Biochemist: The target is trafficking protein particle complex subunit 5: MEARFTRGKSALLERALARPRTEVSLSAFALLFSELVQHCQSRVFSVAELQSRLAALGRQVGARVLDALVAREKGARRETKVLGALLFVKGAVWKALFGKEADKLEQANDDARTFYIIEREPLINTYISVPKENSTLNCASFTAGIVEAVLTHSGFPAKVTAHWHKGTTLMIKFEEAVIARDRALEGR

The starting binder is a nanobody, numbered sequentially rather than by an antibody scheme: QVQLVESGGGLVQPGGSLRLSCAASGFDIRYRVMGWYRQAPGKQRELVARFSVVGDPNYADSVKGRFTISGDNAKNTVYLQMNSLKPEDTAVYYCNARSFLSRSSDDPYSYWGQGTQVTVSS

Here is the predicted structure of the unmutated complex.
Amino acid sequence: MEARFTRGKSALLERALARPRTEVSLSAFALLFSELVQHCQSRVFSVAELQSRLAALGRQVGARVLDALVAREKGARRETKVLGALLFVKGAVWKALFGKEADKLEQANDDARTFYIIEREPLINTYISVPKENSTLNCASFTAGIVEAVLTHSGFPAKVTAHWHKGTTLMIKFEEAVIARDRALEGR
Amino acid sequence: QVQLVESGGGLVQPGGSLRLSCAASGFDIRYRVMGWYRQAPGKQRELVARFSVVGDPNYADSVKGRFTISGDNAKNTVYLQMNSLKPEDTAVYYCNARSFLSRSSDDPYSYWGQGTQVTVSS
Repeated sequence: MEARFTRGKSALLERALARPRTEVSLSAFALLFSELVQHCQSRVFSVAELQSRLAALGRQVGARVLDALVAREKGARRETKVLGALLFVKGAVWKALFGKEADKLEQANDDARTFYIIEREPLINTYISVPKENSTLNCASFTAGIVEAVLTHSGFPAKVTAHWHKGTTLMIKFEEAVIARDRALEGR
Repeated sequence: QVQLVESGGGLVQPGGSLRLSCAASGFDIRYRVMGWYRQAPGKQRELVARFSVVGDPNYADSVKGRFTISGDNAKNTVYLQMNSLKPEDTAVYYCNARSFLSRSSDDPYSYWGQGTQVTVSS
């Protein structure tokens, strides 16, 4: 159900991503997000369930976003390092979805495998007349799903969750094997 | 293969300025935590400034507002702009590169340059 529905509703985003060297229009992302929220709201009874469903739909969309970005960046180097994958998300993925780079990338003080992408102002609210608080967290949950799929399908399995801290924050926690591989590339 | 080469040190009067450069080869500075450390005679090496693509630059309290760390990814070079220099800034300044996955500059994947002397004297 979700996969078939998501595929049908994401066609506008996919066409926008197929254009060479162009970012996805914020209006195309906003239309997809609005349709997904509307779809899920009629089928859930809690905010937590809505956000969980949006993250799941984001994971389905994220695989297609990755495919589109790889296709339009012919000859692009595949990332082999954790930080390279994170910079791809901060830059190329964020530009494709929101028309700009994410505001900050940070690393957790107490966990080498945990990183944060921080966005002070979610761009989606500029085009959609919804209360900022509700729209922001729903958008963050959907985006977390997208980023999780992008990282996982790129060979960097991770869990990505949305949080409120200095604005919208995506917490990215890589699997230990990813970190071990990355350390091996630096040393022996 | 990995090499860090510092330059730009010298003798300067109090209140003067210097710009240190650290040219890196054998790795891409975008994928490392780059830092400047200094060691005065008879003292332990101390962090001066640290910077990477994650988070904001970090500075020792004694240099905040006077020193600025920056990078040029195209030249694979890190800079330390030192303004309003004081005699207590006299030291050998070292460039350091370490992994994001390491919490210590003493990590075996940490690299050091040979250092450049900065002398602030009237």

How does it sit?

Structural biologist: Every structure and outcome here is a model's prediction, plausible but untested by experiment. The binder's Tyr31, Val53 and Phe100 gather around the target's helical Leu83. CDR2 runs beside a target strand containing Lys104 and Leu105, while CDR3 reaches the target's C-terminal helix, around Ile179 and Arg183. Each round is compared with the incumbent, the best design so far.

Biochemist: Is Arg32→Tyr, in the binder's CDR1, harmful or helpful?

Structural biologist: Harmful, the prediction suggests. Arg32 only grazes the target's Glu186, and the variant has no reliable placement. Losing a positive charge near that acid might matter, but so faint a contact explains little.

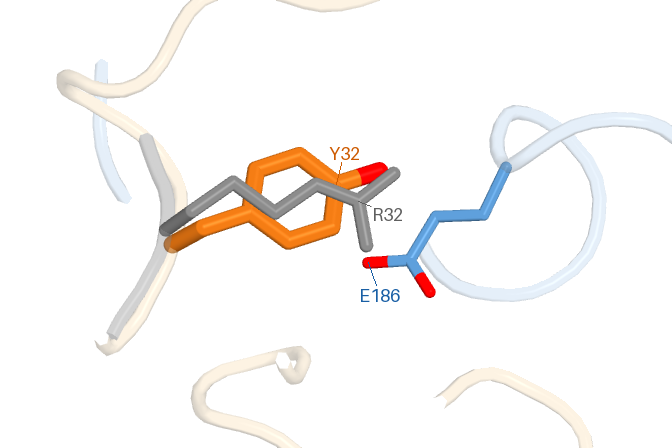
Arg32→Tyr near the target's Glu186, with the old side chain gray, the new one orange and target residues blue. Each close-up shows one of several predicted models, with close polar atoms joined by dashes; the text follows the consensus of the predictions, so the two can differ.

Biochemist: Tell me whether Leu101→Gly, in CDR3, affects binding.

Structural biologist: It seems to: predicted binding weakens sharply. Leu101 rests against the target's Ile179, Asp182 and Arg183, and its backbone hydrogen-bonds to Arg183. With glycine, no dependable complex emerges, probably because the hydrophobic bulk is gone and the loop is floppier.

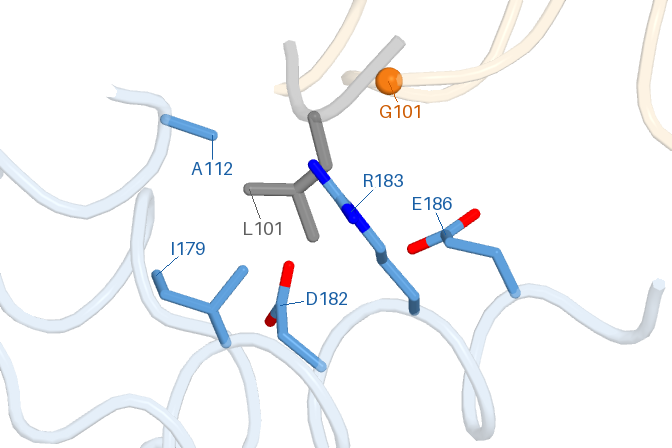
Leu101→Gly beside the target's Ile179, Asp182 and Arg183.

Biochemist: How do Arg30→His, Asp56→Tyr, Leu101→Phe and Tyr111→Asn together alter recognition?

Structural biologist: Modelled recognition worsens greatly, and the pose becomes uncertain. Arg30 only brushes the target's Leu83 and Tyr111 has no stable contact, but Asp56 gives up a salt bridge to the target's Lys104, and Leu101's helix contact is altered. No single swap can be blamed.

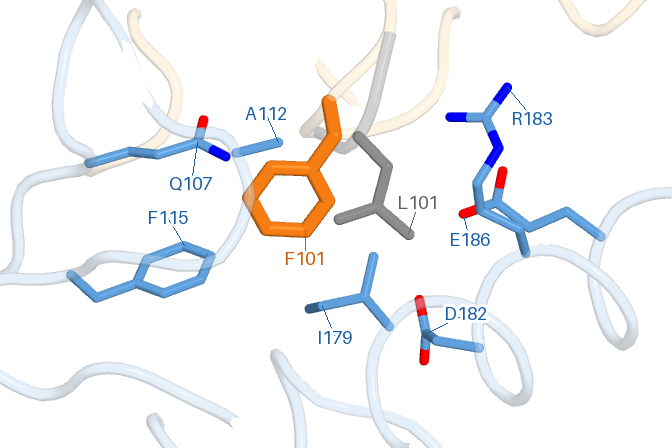
Leu101→Phe overlaid on the incumbent's pose, near the target's Phe115, Ile179 and Arg183.

Biochemist: I'm tempted to drop the CDR1 and CDR3 combination Arg32→Ile, Ser99→Leu and Tyr109→Phe. Would I miss a better binder?

Structural biologist: No, drop it; predicted binding declines steeply, with no trustworthy pose. All three original residues meet the target's Glu186, Ser99 through a hydrogen bond. Surrounding a carboxylate with nonpolar replacements is plausibly costly.

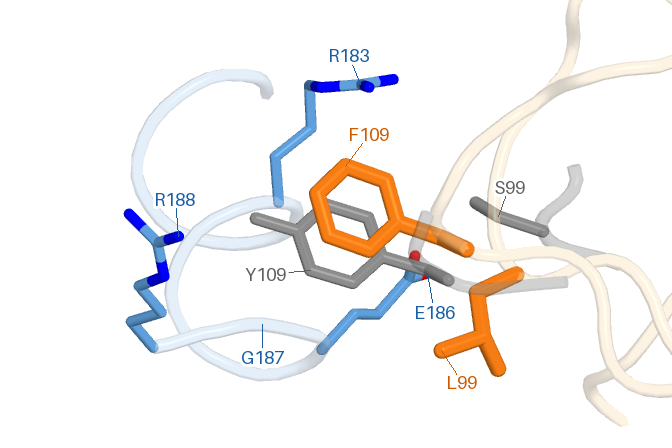
Tyr109→Phe and Ser99→Leu overlaid on the incumbent's pose, near the target's Arg183 and Glu186.

Biochemist: Is binding enhanced by Asp56→Leu, in CDR2?

Structural biologist: No, it is predicted to be greatly diminished, and the binder finds no settled position. Leucine is similar in size to aspartate but cannot pair with the target's Lys104, which suggests that salt bridge is an anchor.

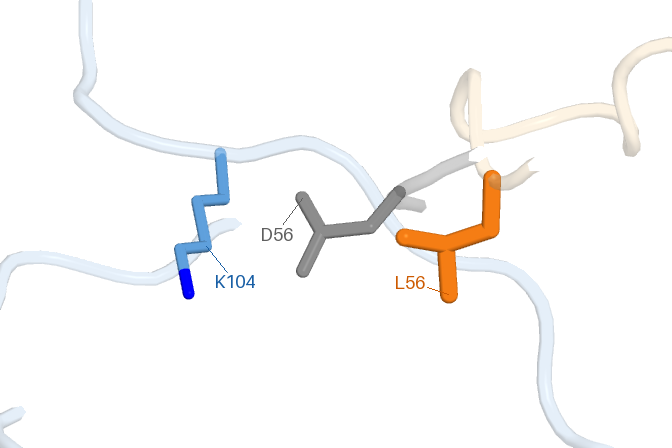
Asp56→Leu facing the target's Lys104.

Biochemist: Suppose we introduce Tyr109→His in CDR3. What happens to binding?

Structural biologist: Computed binding stays about put. Tyrosine lies against the target's Glu186 and Gly187, while the smaller ring keeps only Glu186. The binder's Arg103 also loses its hydrogen bond to the target's Gln107. Neither lost contact looks essential, and the starting design remains the incumbent.

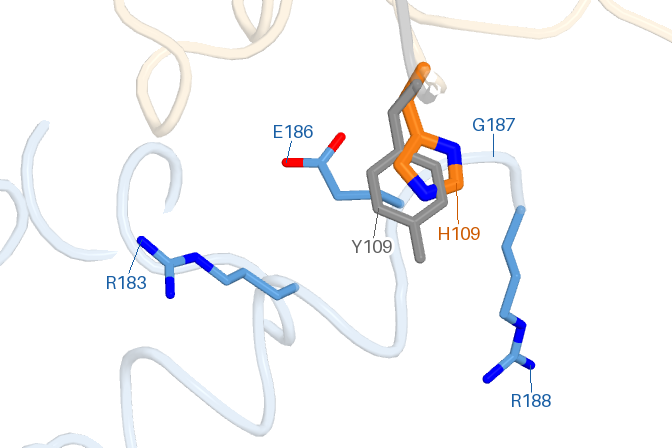
Tyr109→His near the target's Glu186 and Gly187.

Biochemist: Is Asp107→Ser, also in CDR3, harmful or helpful?

Structural biologist: Harmful, by the model's account. The binder's Asp107 forms a salt bridge with the target's Arg183, which neutral serine cannot reproduce. The pose turns doubtful, so the charge pair probably helps hold this loop against the helix.

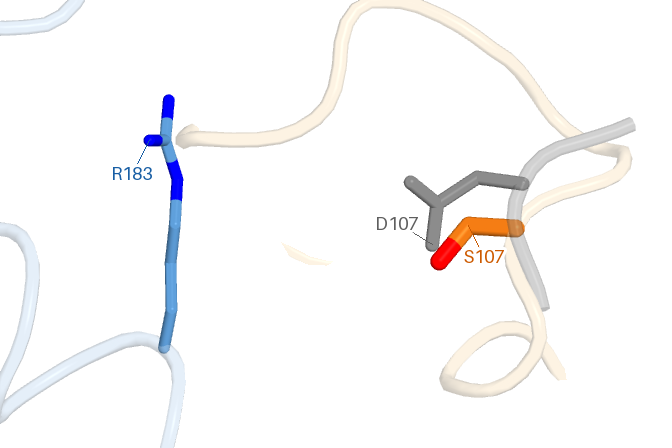
Asp107→Ser opposite the target's Arg183.

Biochemist: Tell me whether Tyr31→Met, Val54→Lys, Gly55→Asn and Ser102→Asp affect binding as a set.

Structural biologist: They seem to: predicted binding weakens greatly, leaving no credible pose. Tyr31 contacts the target's Leu83, and Ser102 skims its Arg183. Val54 lies along the target's strand from Leu105 to Gln107, where Gly55 hydrogen-bonds to Leu105, backbone to backbone. Larger polar residues might disturb that close fit, though the causes are entangled.

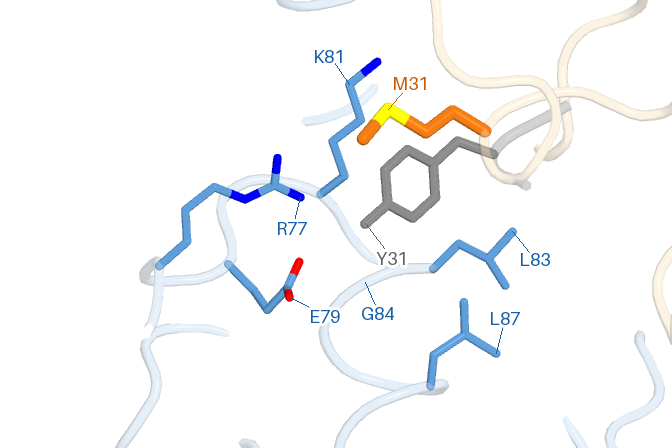
Tyr31→Met overlaid on the incumbent's pose, near the target's Lys81, Leu83 and Leu87.

Biochemist: How do Val53→Phe, Phe100→Leu and Tyr109→Ser alter recognition?

Structural biologist: Computed recognition is much worse, and the placement is unreliable. Val53 touches the target's Leu83 and Leu87, Phe100 shares Leu83, and Tyr109 covers Glu186 and Gly187. Reshaping both sides of the Leu83 contact may spoil the fit, but removing the ring at 109 could contribute too.

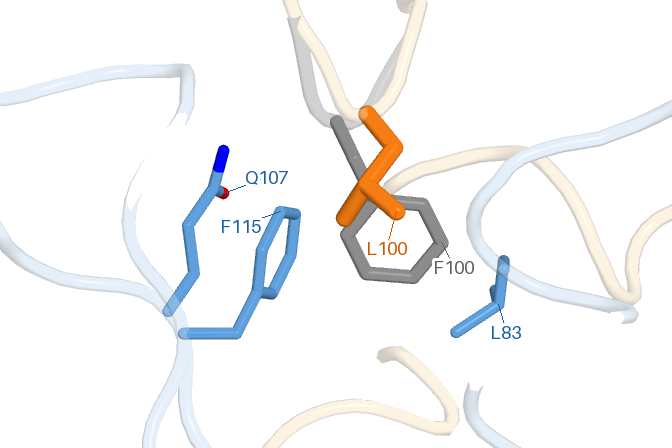
Phe100→Leu near the target's Leu83, Gln107 and Phe115.

Biochemist: Would dropping the variant with Tyr31→Lys, Gly55→Tyr and Leu101→Asp mean missing a better binder?

Structural biologist: No, its predicted binding falls steeply, with no convincing complex. It puts charges where the binder meets the target's hydrophobic Leu83 and Ile179, and a bulky ring at the backbone pairing with Leu105. Asp101 might also repel the target's Asp182. Any of these could be responsible.

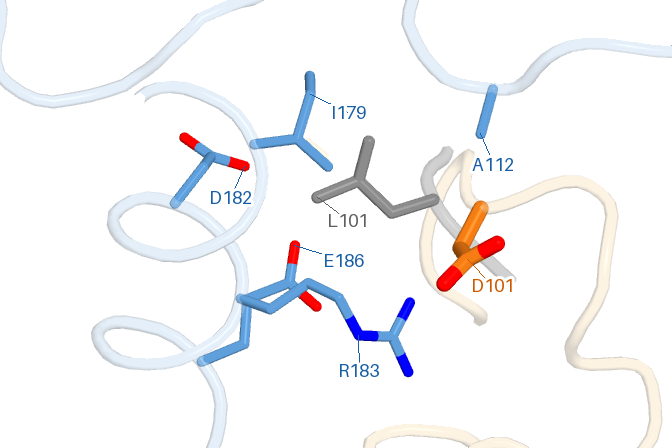
Leu101→Asp overlaid on the incumbent's pose, near the target's Ile179, Asp182 and Arg183.

Biochemist: Is binding enhanced by Phe100→Ile, Leu101→Phe and Ser105→Gly, all in CDR3?

Structural biologist: Yes, enhanced in the prediction, and this becomes the incumbent. Ile100 keeps the target's Leu83 and the backbone hydrogen bond to Gln107, and adds Phe115. Phe101 loses the backbone bond to Arg183 but retains the helix contacts and extends to Val82, Ala112 and Phe115. Position 105 stays off the target.

Elsewhere, the binder's Tyr31 gains contact with Lys81 and a hydrogen bond to Glu79, and Arg32 settles against Glu186, while Arg103 releases Gln107. Fuller filling of the hydrophobic hollow between the target's helices and strand is a likely explanation, although no swap is isolated.

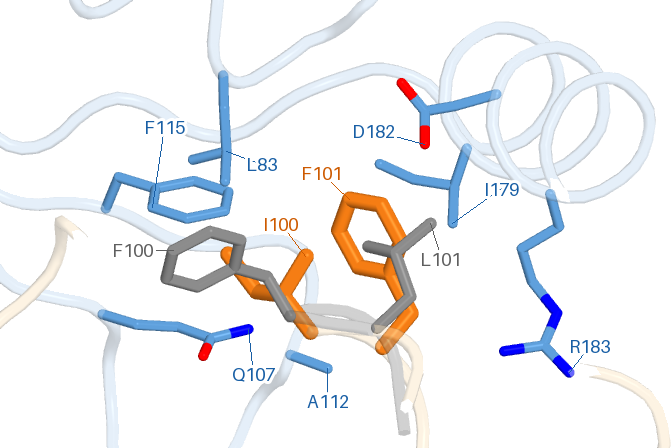
Leu101→Phe and Phe100→Ile among the target's Leu83, Ala112, Phe115 and Ile179.

Biochemist: Now add Arg32→Thr, Ser99→Leu, Ile100→Gln and Arg103→His. What happens?

Structural biologist: Predicted binding decreases drastically, and the pose is unresolved. Glutamine brings a polar group to the target's Leu83 and Phe115, and leucine cannot make Ser99's hydrogen bonds to Arg183 and Glu186. Arg32's contact with Glu186 and Arg103's bonds to the backbone of the target's Ala108 and Asn109 are also at risk.

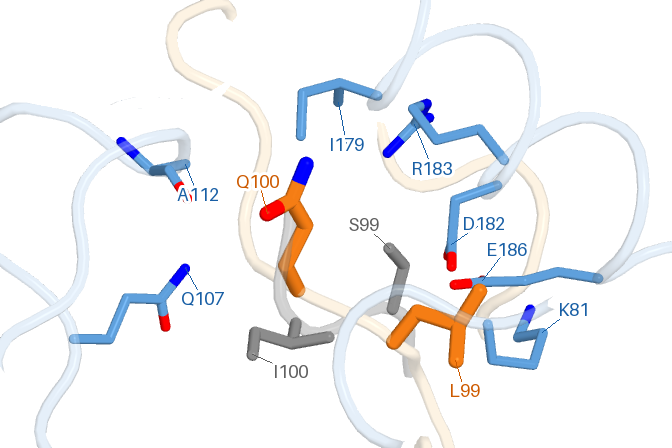
Ile100→Gln and Ser99→Leu overlaid on the incumbent's pose, near the target's Gln107, Arg183 and Glu186.

Biochemist: Are Tyr31→Phe, Asp56→Ser, Tyr109→His and Tyr111→Gln harmful or helpful together?

Structural biologist: Very harmful, apparently; the model cannot place the binder with assurance. Phe31 lacks the hydroxyl for bonding to the target's Glu79, and Ser56 lacks the charge for Lys104. Tyr109 and, faintly, Tyr111 touch Glu186. Given the earlier single swaps, I suspect position 56 more than 109.

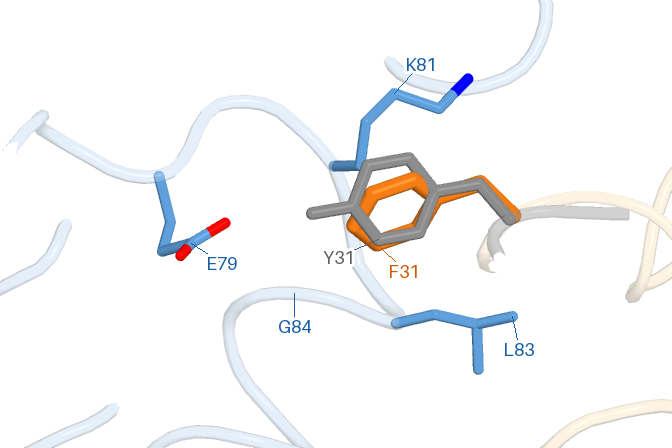
Tyr31→Phe overlaid on the incumbent's pose, near the target's Glu79, Lys81 and Leu83.

Biochemist: Tell me whether Gly55→Ala, in CDR2, affects binding.

Structural biologist: It seems to: predicted binding improves, giving a new incumbent. The contacts don't explain it. Ala55 has no lasting contact, so the backbone bond to the target's Leu105 disappears. Tyr31 loses its bond to Glu79, Val53 leaves Leu87, and the binder's Asp56 approaches the like-charged Glu106. Alanine might stiffen the loop, but that is conjecture.

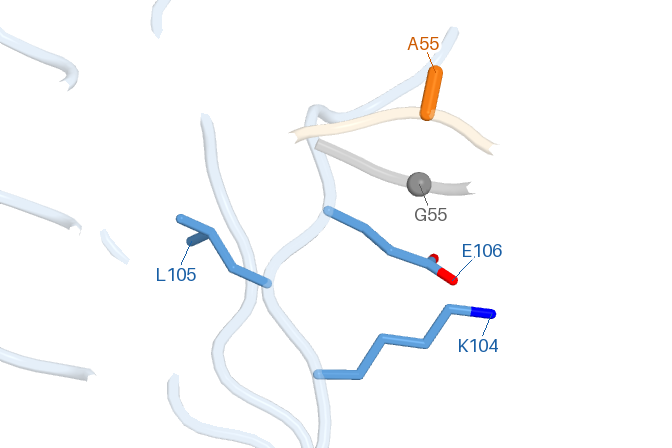
Gly55→Ala beside the target's Lys104, Leu105 and Glu106.

Biochemist: How do Ala55→Gly, Tyr109→His and Ser110→Gly alter recognition?

Structural biologist: Modelled recognition worsens, so Ala55 stays. Gly55 recovers the bond to the target's Leu105, but His109 only grazes Glu186, where tyrosine covers both Glu186 and Gly187. Position 110 stays off the target, and Asp107's salt bridge to Arg183 breaks. A looser CDR3 may contribute, as may undoing the previous gain.

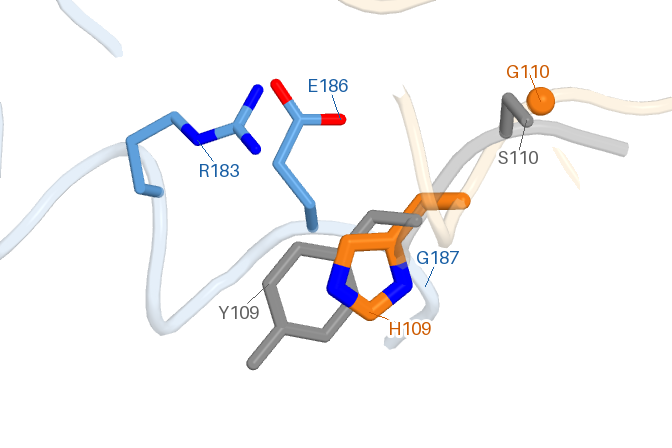
Tyr109→His and Ser110→Gly near the target's Arg183, Glu186 and Gly187.

Biochemist: I'm tempted to drop the combination of Tyr31→Phe, Phe101→Leu and Ser102→Gly. Would I miss a better binder?

Structural biologist: No, expected binding declines severely, and the pose is in doubt. Tyr31 rests on the target's Leu83, and Ser102 hardly reaches Arg183. Leucine probably cannot span the hollow from Val82 to Ile179 as Phe101 does, though the other swaps may share the blame.

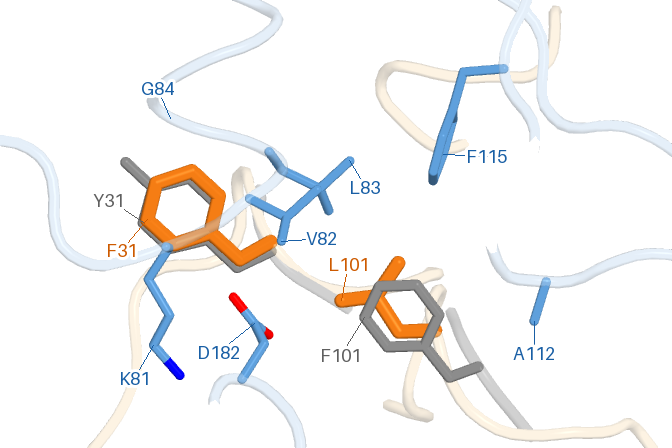
Phe101→Leu and Tyr31→Phe near the target's Val82, Leu83 and Phe115.

Biochemist: Is binding enhanced by Arg32→Tyr, Ala55→Gly, Asn58→Lys and Tyr109→His?

Structural biologist: Yes, the model favors it, and all four swaps enter the incumbent. Position 32 trades a faint touch on the target's Glu186 for contact with Lys81, His109 shifts onto Arg183, and Gly55 regains the bond to Leu105. Position 58 makes no stable contact.

The binder's Arg30, Tyr31 and Val53 now meet Leu87, and Asp56 no longer crowds Glu106, although Tyr31 leaves Leu83 and Val54 loses a backbone bond to Gln107. Arg32→Tyr alone is unfavorable in the starting design, so context seems to matter, and the credit belongs to the combination.

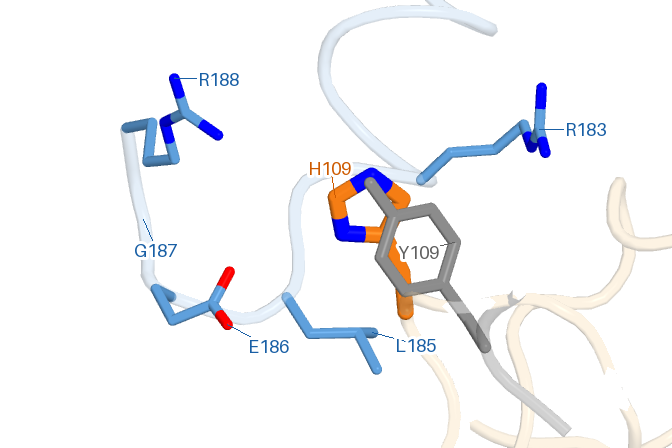
Tyr109→His near the target's Arg183 and Glu186.

Biochemist: Suppose we introduce Ser102→Ala in CDR3. What happens?

Structural biologist: Predicted binding is essentially unchanged, so the incumbent stands. Either residue just brushes the target's Arg183, suggesting that the hydroxyl contributes little.

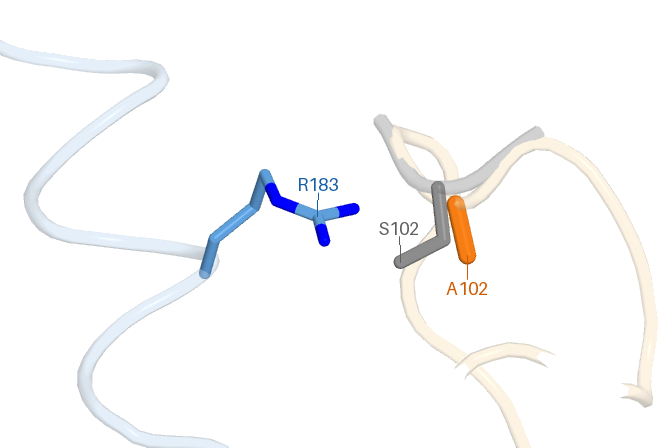
Ser102→Ala beside the target's Arg183.

Biochemist: Which design comes out best overall?

Structural biologist: The one carrying Arg32→Tyr, Asn58→Lys, Phe100→Ile, Leu101→Phe, Ser105→Gly and Tyr109→His, with Gly55 restored. It is predicted to bind far better than the start, with a confidently modelled interface: QVQLVESGGGLVQPGGSLRLSCAASGFDIRYYVMGWYRQAPGKQRELVARFSVVGDPKYADSVKGRFTISGDNAKNTVYLQMNSLKPEDTAVYYCNARSIFSRSGDDPHSYWGQGTQVTVSS

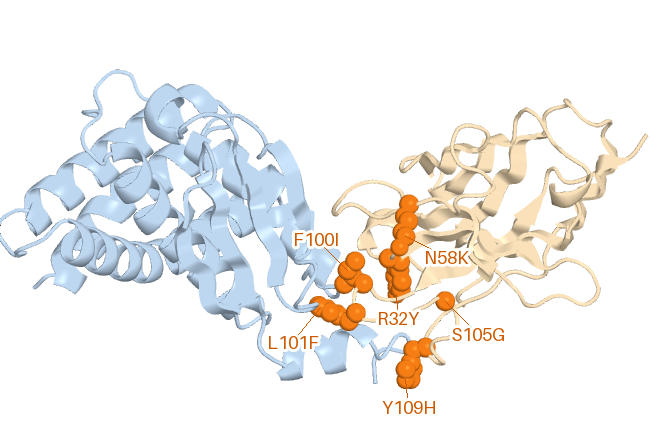
The final complex, with the target pale blue, the binder pale orange and side chains that differ from the start as orange spheres.

Biochemist: So what does this target want from a binder?

Structural biologist: The predictions favor a hydrophobic center flanked by charge pairs. The binder's Ile100 and Phe101 together fill the hollow lined by the target's Val82, Leu83, Ala112, Phe115 and Ile179. Acidic residues at binder positions 56 and 107 pair with the target's Lys104 and Arg183, and Ser99 hydrogen-bonds to Asp182.

The binder's Val53 and Val54 supply compact nonpolar contacts, and glycine or alanine suits position 55. In CDR1, Tyr31 bonds to the target's Glu79 and lies against Leu87, while Tyr32, in this setting, rests on Lys81. Position 102 tolerates serine or alanine, and 109 can take tyrosine or histidine.

The clearest things to avoid are stripping the side chain from 101 and neutralizing either acid. Polar residues at 100 or 101, bulk at 53, 55 or 99, and replacing Tyr31 also look unfavorable, though that evidence comes only from combined swaps.